# Designing a minibinder against a CheX-like protein

The target is the chemotaxis phosphatase CheX-like domain-containing protein from Clostridium chromiireducens.

Target sequence: MSHAKKNTKSCIIRTDVDINEFLLAVVRRTISVLDQVTKISVIQMDFEFLERDNTSLTGLTSIICIEDCRKLVVGFNYDNSLIKEIFRRYTKSMDIKEEETELYIKETASDLINITVGNVLSEFGKRDIAVKISIPLIIQETELLNNFSEINDRIVKIETEFGQMRVFCILSGNTFINKILDFK

Starting binder sequence: MTMVEKTFRKIRKVYKKGLPPEEKYRKIMEVIKENIKKVEDPAELRFLKDLYELYKRKLEEAKEERRRRQ

In silico complex, binder last:
Amino acid sequence: MSHAKKNTKSCIIRTDVDINEFLLAVVRRTISVLDQVTKISVIQMDFEFLERDNTSLTGLTSIICIEDCRKLVVGFNYDNSLIKEIFRRYTKSMDIKEEETELYIKETASDLINITVGNVLSEFGKRDIAVKISIPLIIQETELLNNFSEINDRIVKIETEFGQMRVFCILSGNTFINKILDFK
Amino acid sequence: MTMVEKTFRKIRKVYKKGLPPEEKYRKIMEVIKENIKKVEDPAELRFLKDLYELYKRKLEEAKEERRRRQ
């Protein structure tokens, strides 16, 4: 059905087509946030398949869970060179000690995914109270993501002059969340 | 290949030319505007329109920065 009925709940994701549209919205807002916050330009974008044995997401990963009619995970994975440059630009007005750098890099990654997801949810316009958003999780051992069988066709690789990042969306159940908690 | 991906391939080629910022951003806007005319998917159309506005802001910032250096 191409039109929602009046009494249907406001769900962000109803079909696989909706998840691809949502992913494109996340990427669009990511590009805008990078420009607005850091003046970093996105210069290339590729849709990639993530294969279990052939994919390693090295570097820093931030993940946020969205509870809608279905559970949805949004994730950003950054090359270290990129997240470090983002951090430098994002915090340029702050007096950050060298020993605090890793903490603030993680906070930067958390802030960006919060801002981006917030913007995307506002675009879907009807942020009903049924939509719940988790606190961002920071993962340094991103090989753990290769254990999620549902990730391999919903990733976008974004290139900048400072390195690459990968944006992914996963429809998942409680098992996905439990696997993350077990490893942490 | 999606129209968004095709657009970024052309944008990358403009970046490789090493043009001054104002000329670079103008050419990128021309690329985006041309592909907006070709795109059929509404989600991709929205994407390209937002990208155009982003580069319009970059162009205006580059013009403003040039004026301040005078």

Every structure described here, and every gain, loss or lack of change in binding, is computed rather than measured.

## 1. F47Y

Is the F47Y variant predicted to retain less affinity for the target than the starting design, which serves as the initial baseline?

Result: Yes, it is predicted to retain far less. In the baseline, Phe47 on helix 3 of the binder packs against target Leu24, Val27, Arg28, Ile31 and Met45, a largely hydrophobic patch. With tyrosine there, the binder cannot be placed reliably on the target, so its new contacts are unknown. Tyrosine adds only a hydroxyl group, which suggests that the patch lacks either the room or a hydrogen-bonding partner for it. The binder keeps Phe47.

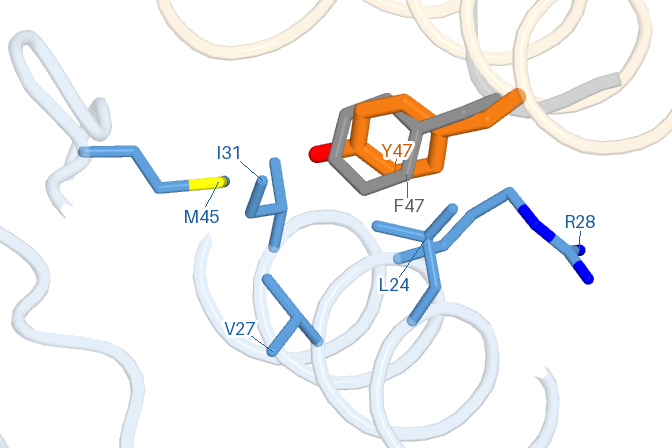
The F47Y variant laid onto the earlier design's pose, with the old side chain in gray, the new one in orange, and target Leu24, Val27, Arg28, Ile31 and Met45 in blue. The close-ups each come from a single predicted structure, whose polar contacts are dashed; a bond that most other predictions lack is treated as absent in the text.

## 2. R46I

Does the R46I replacement affect how the binder is expected to bind the target?

Result: It seems to: predicted binding improves. Arg46, on binder helix 3, forms a salt bridge with target Glu123, but it also lies against target Arg28, bringing positive charges together. Ile46 gives up the salt bridge and still packs against Arg28. Elsewhere, binder Glu5 gains contact with target Asp46. Relief from charge repulsion probably outweighs the lost ion pair, and isoleucine suits the nonpolar stem of an arginine side chain. R46I joins the baseline.

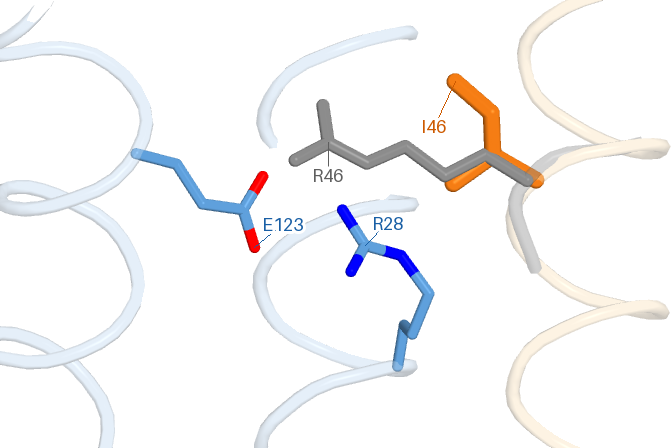
The binder's R46I replacement beside target Arg28 and Glu123.

## 3. F8Q

Is predicted binding to the target preserved, improved or reduced following F8Q?

Result: Greatly reduced, according to the prediction. Phe8, on binder helix 1, rests on target Ile31, Val42, Gln44 and Met45, spanning a helix and a neighboring strand. The Gln8 variant yields no dependable model of the complex. A flexible, polar amide is probably a poor substitute for a flat ring that covers nonpolar surface and shields it from water. Phe8 stays.

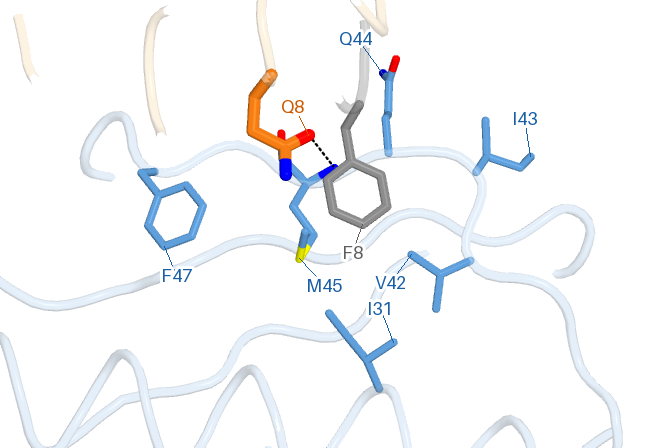
The binder's F8Q replacement with target Ile31, Val42, Ile43, Gln44, Met45 and Phe47.

## 4. F47Y on the updated baseline

What happens to modelled binding when the binder carries F47Y alongside Ile46?

Result: Modelled binding deteriorates sharply. Binder Phe47 still sits against target Leu24, Val27, Arg28, Ile31 and Met45 in this baseline, and Tyr47 again leaves the binder's position uncertain. Changing the adjacent residue does not rescue tyrosine, so the difficulty appears to lie in the ring's own site on the target. The replacement is dropped again.

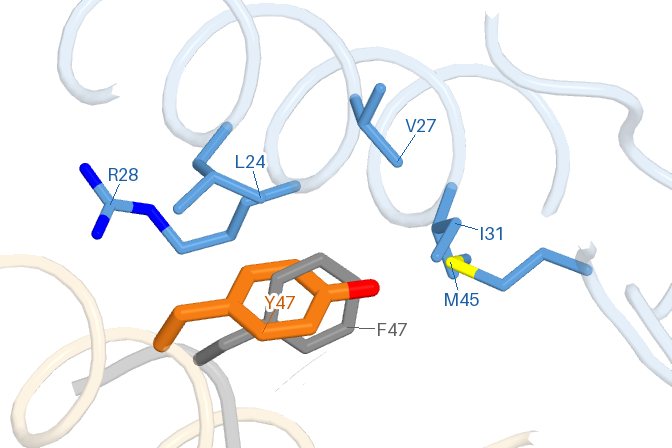
The binder's F47Y replacement among target Leu24, Val27, Arg28, Ile31 and Met45.

## 5. E5A

Is the E5A variant predicted to strengthen or weaken binding to the target?

Result: It is predicted to weaken it. Glu5, on binder helix 1, touches target Asp46 despite their shared negative charge. It also packs against the target's own Phe47 and hydrogen-bonds to that residue's backbone. Ala5 keeps only the packing against target Phe47. Elsewhere, binder Met1 settles against target Asn20, Phe47 and Phe49, while binder Tyr15 loses a hydrogen bond to target Ser41. The lost hydrogen bonds seem to be worth more than the new packing and the relief from repulsion. Glu5 is retained.

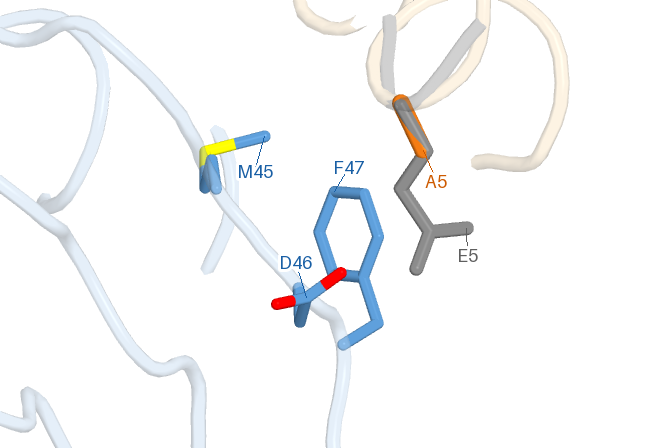
The binder's E5A replacement next to target Met45, Asp46 and Phe47.

## 6. L54I

Does the L54I variant have less predicted affinity for the target than the baseline?

Result: No, it is predicted to have more. Leu54, on binder helix 3, contacts Ile31 and Asp35 along a target helix. Ile54 keeps these partners and also reaches target Ser32, although binder Arg12 loses contact with target Gln44. Leucine and isoleucine are the same size and similarly hydrophobic, so shape is the likely explanation: branching nearer the backbone may fit this stretch of helix more closely. L54I is carried forward with R46I.

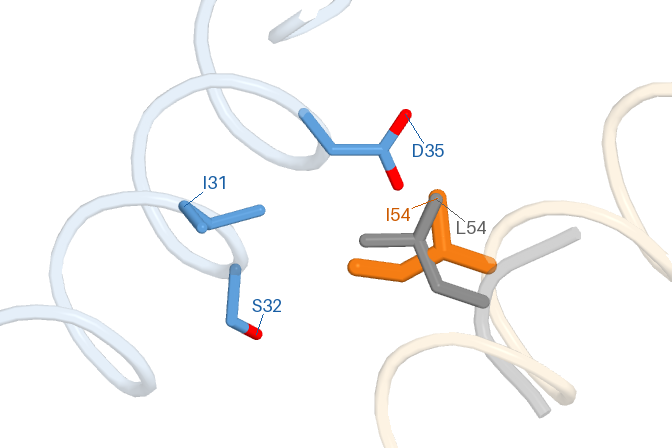
The binder's L54I replacement with target Ile31, Ser32 and Asp35.

## 7. K33E

Does K33E make a difference to computed binding?

Result: It doesn't appear to; computed binding is about the same. Position 33 is on binder helix 2, where neither lysine nor glutamate makes a lasting contact with the target. That separation probably explains why even a charge reversal has so little effect. The baseline keeps Lys33.

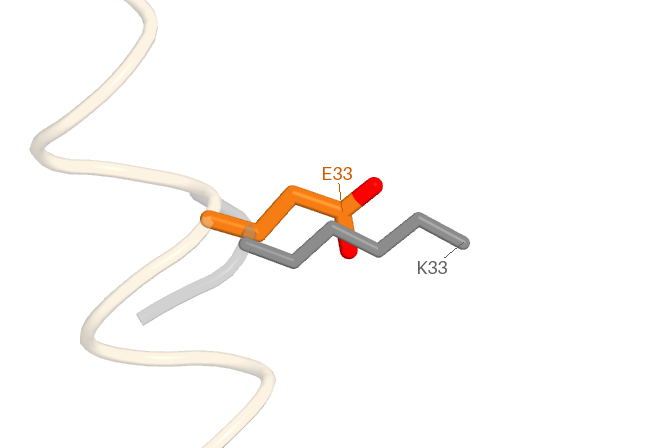
The binder's K33E replacement, with no target residue close enough to be drawn.

## 8. F47D

Following F47D, is binding expected to be preserved, improved or reduced?

Result: It is expected to be much reduced. The replacement removes the helix 3 ring that meets target Leu24, Val27, Arg28, Ile31 and Met45, and no trustworthy bound arrangement emerges for Asp47. Aspartate could in principle pair with Arg28, but it is short, and burying its charge among hydrophobic side chains would be costly. As with tyrosine, the patch seems to disfavor a polar group. Binder Phe47 remains.

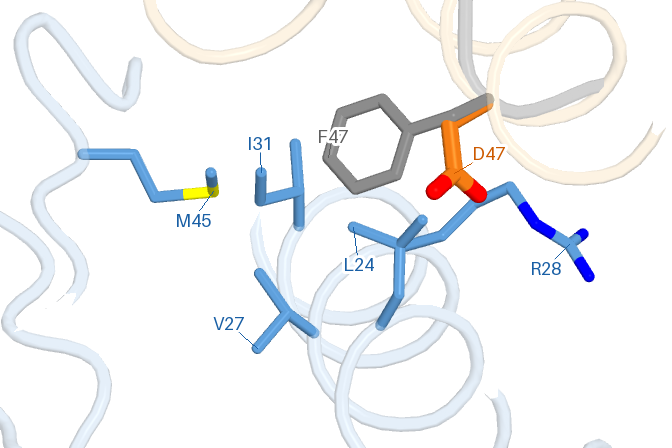
The F47D variant laid onto the earlier design's pose, with target Leu24, Val27, Arg28, Ile31 and Met45.

## 9. K27R

What happens to predicted binding when the binder carries K27R?

Result: Predicted binding stays roughly level. This replacement preserves a positive charge on binder helix 2, and neither Lys27 nor Arg27 engages the target consistently. Binder Arg12 regains its contact with target Gln44, without an evident benefit. K27R is not carried forward.

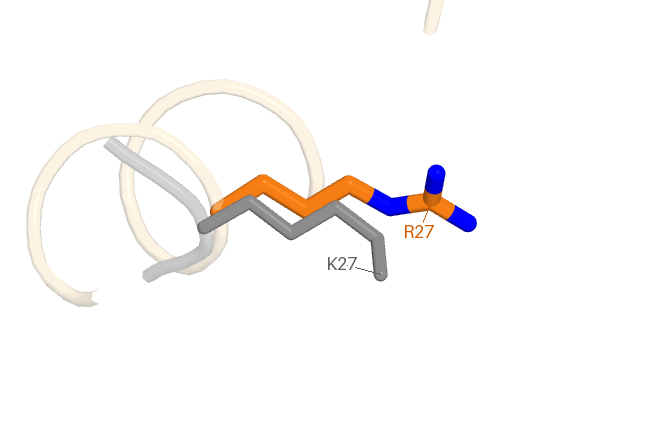
The binder's K27R replacement, with no target residue near enough to show.

## 10. E5K

Is the E5K variant predicted to bind the target more strongly or more weakly?

Result: It is predicted to bind far more weakly. In the current baseline, binder Glu5 packs against target Met45 and Phe47, lies near target Asp46, and hydrogen-bonds to the backbone of target Phe47. Lysine might seem a natural partner for Asp46, yet no salt bridge appears, and Lys5 keeps only the packing against target Phe47. Binder Val4 also shifts from target Met45 to target Phe47.

A glutamate side chain can accept a hydrogen bond from a backbone amide, which neither alanine nor lysine can do. That may account for both losses, with lysine perhaps disturbing the local packing as well. Glu5 stays.

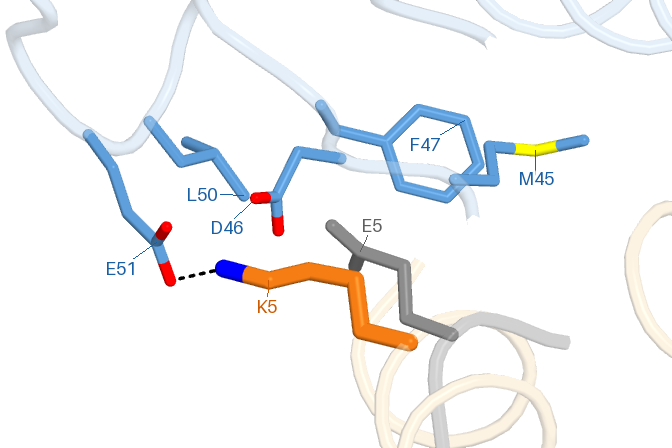
The binder's E5K replacement with target Met45, Asp46, Phe47, Leu50 and Glu51.

## 11. F8W

Is the F8W variant expected to retain less affinity than the baseline?

Result: Yes, its expected affinity is much lower. Binder Phe8 now lies against target Ile31, Val42, Ile43, Gln44 and Met45. Trp8 occupies the same site but no longer touches Gln44, and binder Val4 loses contact with target Met45. The larger ring may keep helix 1 from seating closely along the target strand, which suggests that size and shape matter here as well as aromatic character. Phe8 is retained.

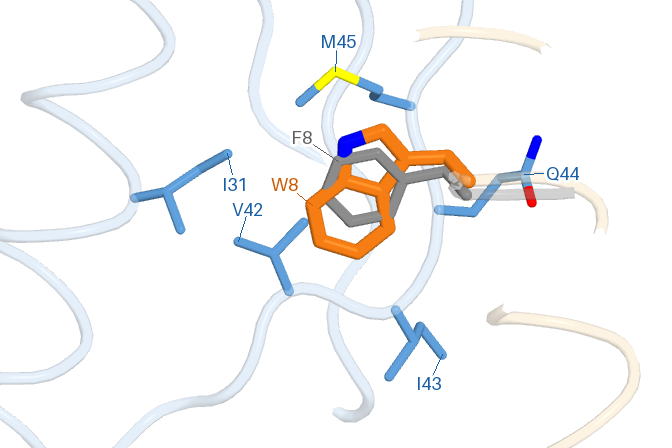
The binder's F8W replacement among target Ile31, Val42, Ile43, Gln44 and Met45.

## 12. D50N

Does D50N affect the binder's modelled hold on the target?

Result: It seems to: modelled binding weakens greatly. Asp50, on binder helix 3, packs against target Arg28 and forms a salt bridge with it. With Asn50, the complex is too uncertain for contacts to be assigned. Asparagine has nearly the same shape as aspartate but no charge, so the comparison points to the ion pair as this position's main contribution. The baseline keeps Asp50.

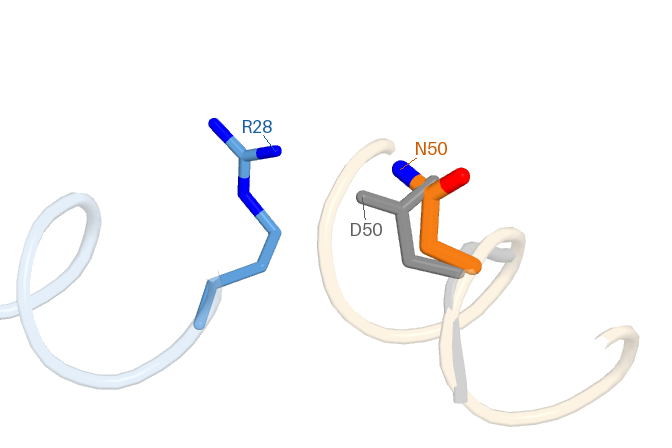
The D50N variant laid onto the earlier design's pose, with target Arg28.

## 13. F8E

Is computed binding preserved, improved or reduced by F8E?

Result: Computed binding is severely reduced. The replacement takes away the helix 1 ring that covers target Ile31, Val42, Ile43, Gln44 and Met45, and the Glu8 variant has no reliable placement. Glutamate probably shares glutamine's poor match to this surface, while adding a charge that is hard to bury. Phe8 stays in place.

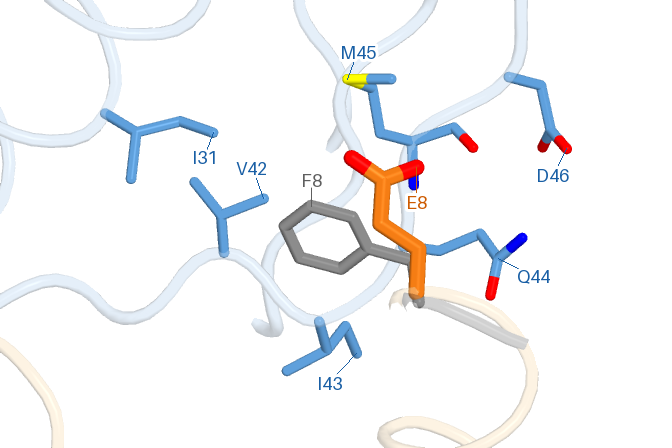
The binder's F8E replacement with target Ile31, Val42, Ile43, Gln44, Met45 and Asp46.

## 14. F47L

What is expected to happen to binding when the binder carries F47L?

Result: Binding is expected to deteriorate. On binder helix 3, Leu47 keeps phenylalanine's contacts with target Leu24 and Arg28 but no longer reaches target Val27, Ile31 or Met45. Binder Arg12 picks up contact with target Gln44. The setback is milder than those seen with tyrosine and aspartate, plausibly because leucine suits the hydrophobic patch but is too small to fill it. The binder keeps Phe47.

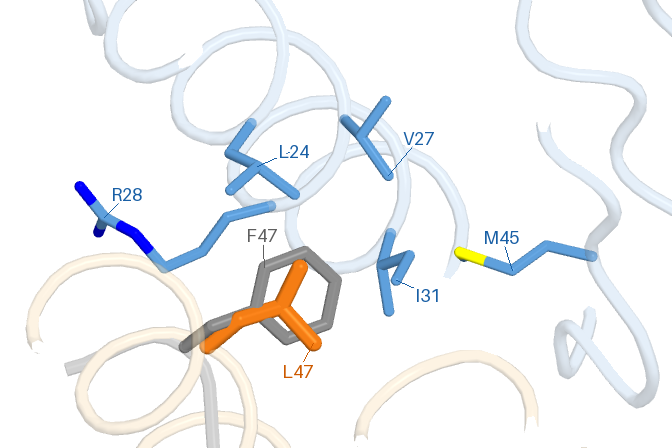
The binder's F47L replacement beside target Leu24, Val27, Arg28, Ile31 and Met45.

## 15. K16E

Is the K16E variant predicted to strengthen or weaken binding to the target?

Result: It is predicted to strengthen it. Neither Lys16 nor Glu16, on binder helix 1, is in persistent contact with the target, so the contacts do not explain the gain. One untested possibility is that a negative charge steadies this lysine-rich stretch of the binder. K16E joins the baseline.

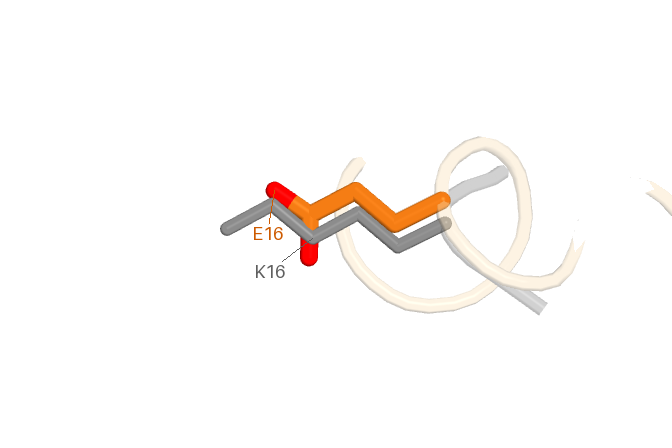
The binder's K16E replacement, with no target residue close enough to appear.

## What this target wants from a binder

The best design overall carries K16E, R46I and L54I. It is predicted to bind far better than the starting design, and its interface is modelled with confidence.

Final binder sequence: MTMVEKTFRKIRKVYEKGLPPEEKYRKIMEVIKENIKKVEDPAELIFLKDLYEIYKRKLEEAKEERRRRQ

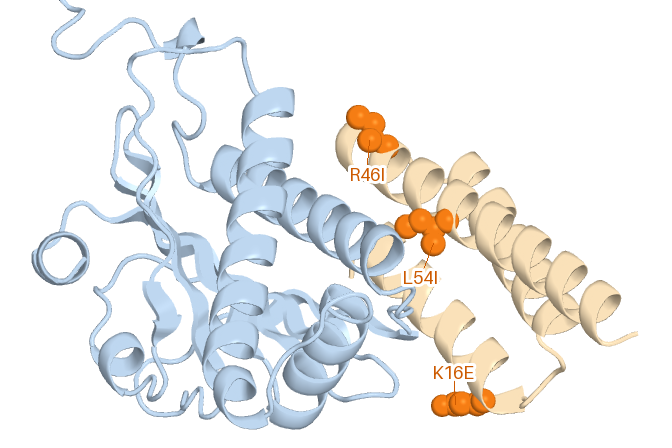
The whole final complex, with the target in pale blue, the binder in pale orange, and the side chains that differ from the start as orange spheres.

The predictions favor an interface built around binder Phe8 on helix 1 and Phe47 on helix 3, both of which meet target Ile31 and Met45. Phenylalanine outperforms every alternative tried at either position. Beside these rings, the predictions favor Glu5, which hydrogen-bonds to the target backbone, and Asp50, which pairs with target Arg28. They also prefer isoleucine at binder position 46, where it meets Arg28 without a competing positive charge, and at position 54, against target Ile31 and Asp35.

Polar contacts surround this core in the final model. Binder Arg9 pairs with target Asp46, binder Arg12 with target Glu159, binder Arg57 and Lys58 with target Asp35, and binder Glu61 with target Lys39. Binder Tyr15 and Lys58 also hydrogen-bond to target Ser41. No variant replaces these residues, so their individual importance is unknown. Away from the interface, the predictions favor Glu16 for reasons that remain unclear, and are indifferent to the replacements tried on helix 2.

The changes to avoid in the binder, according to the predictions, are polar, charged or larger side chains at positions 8 and 47, a smaller one at 47, loss of the hydrogen-bond acceptor at 5, and loss of the negative charge at 50.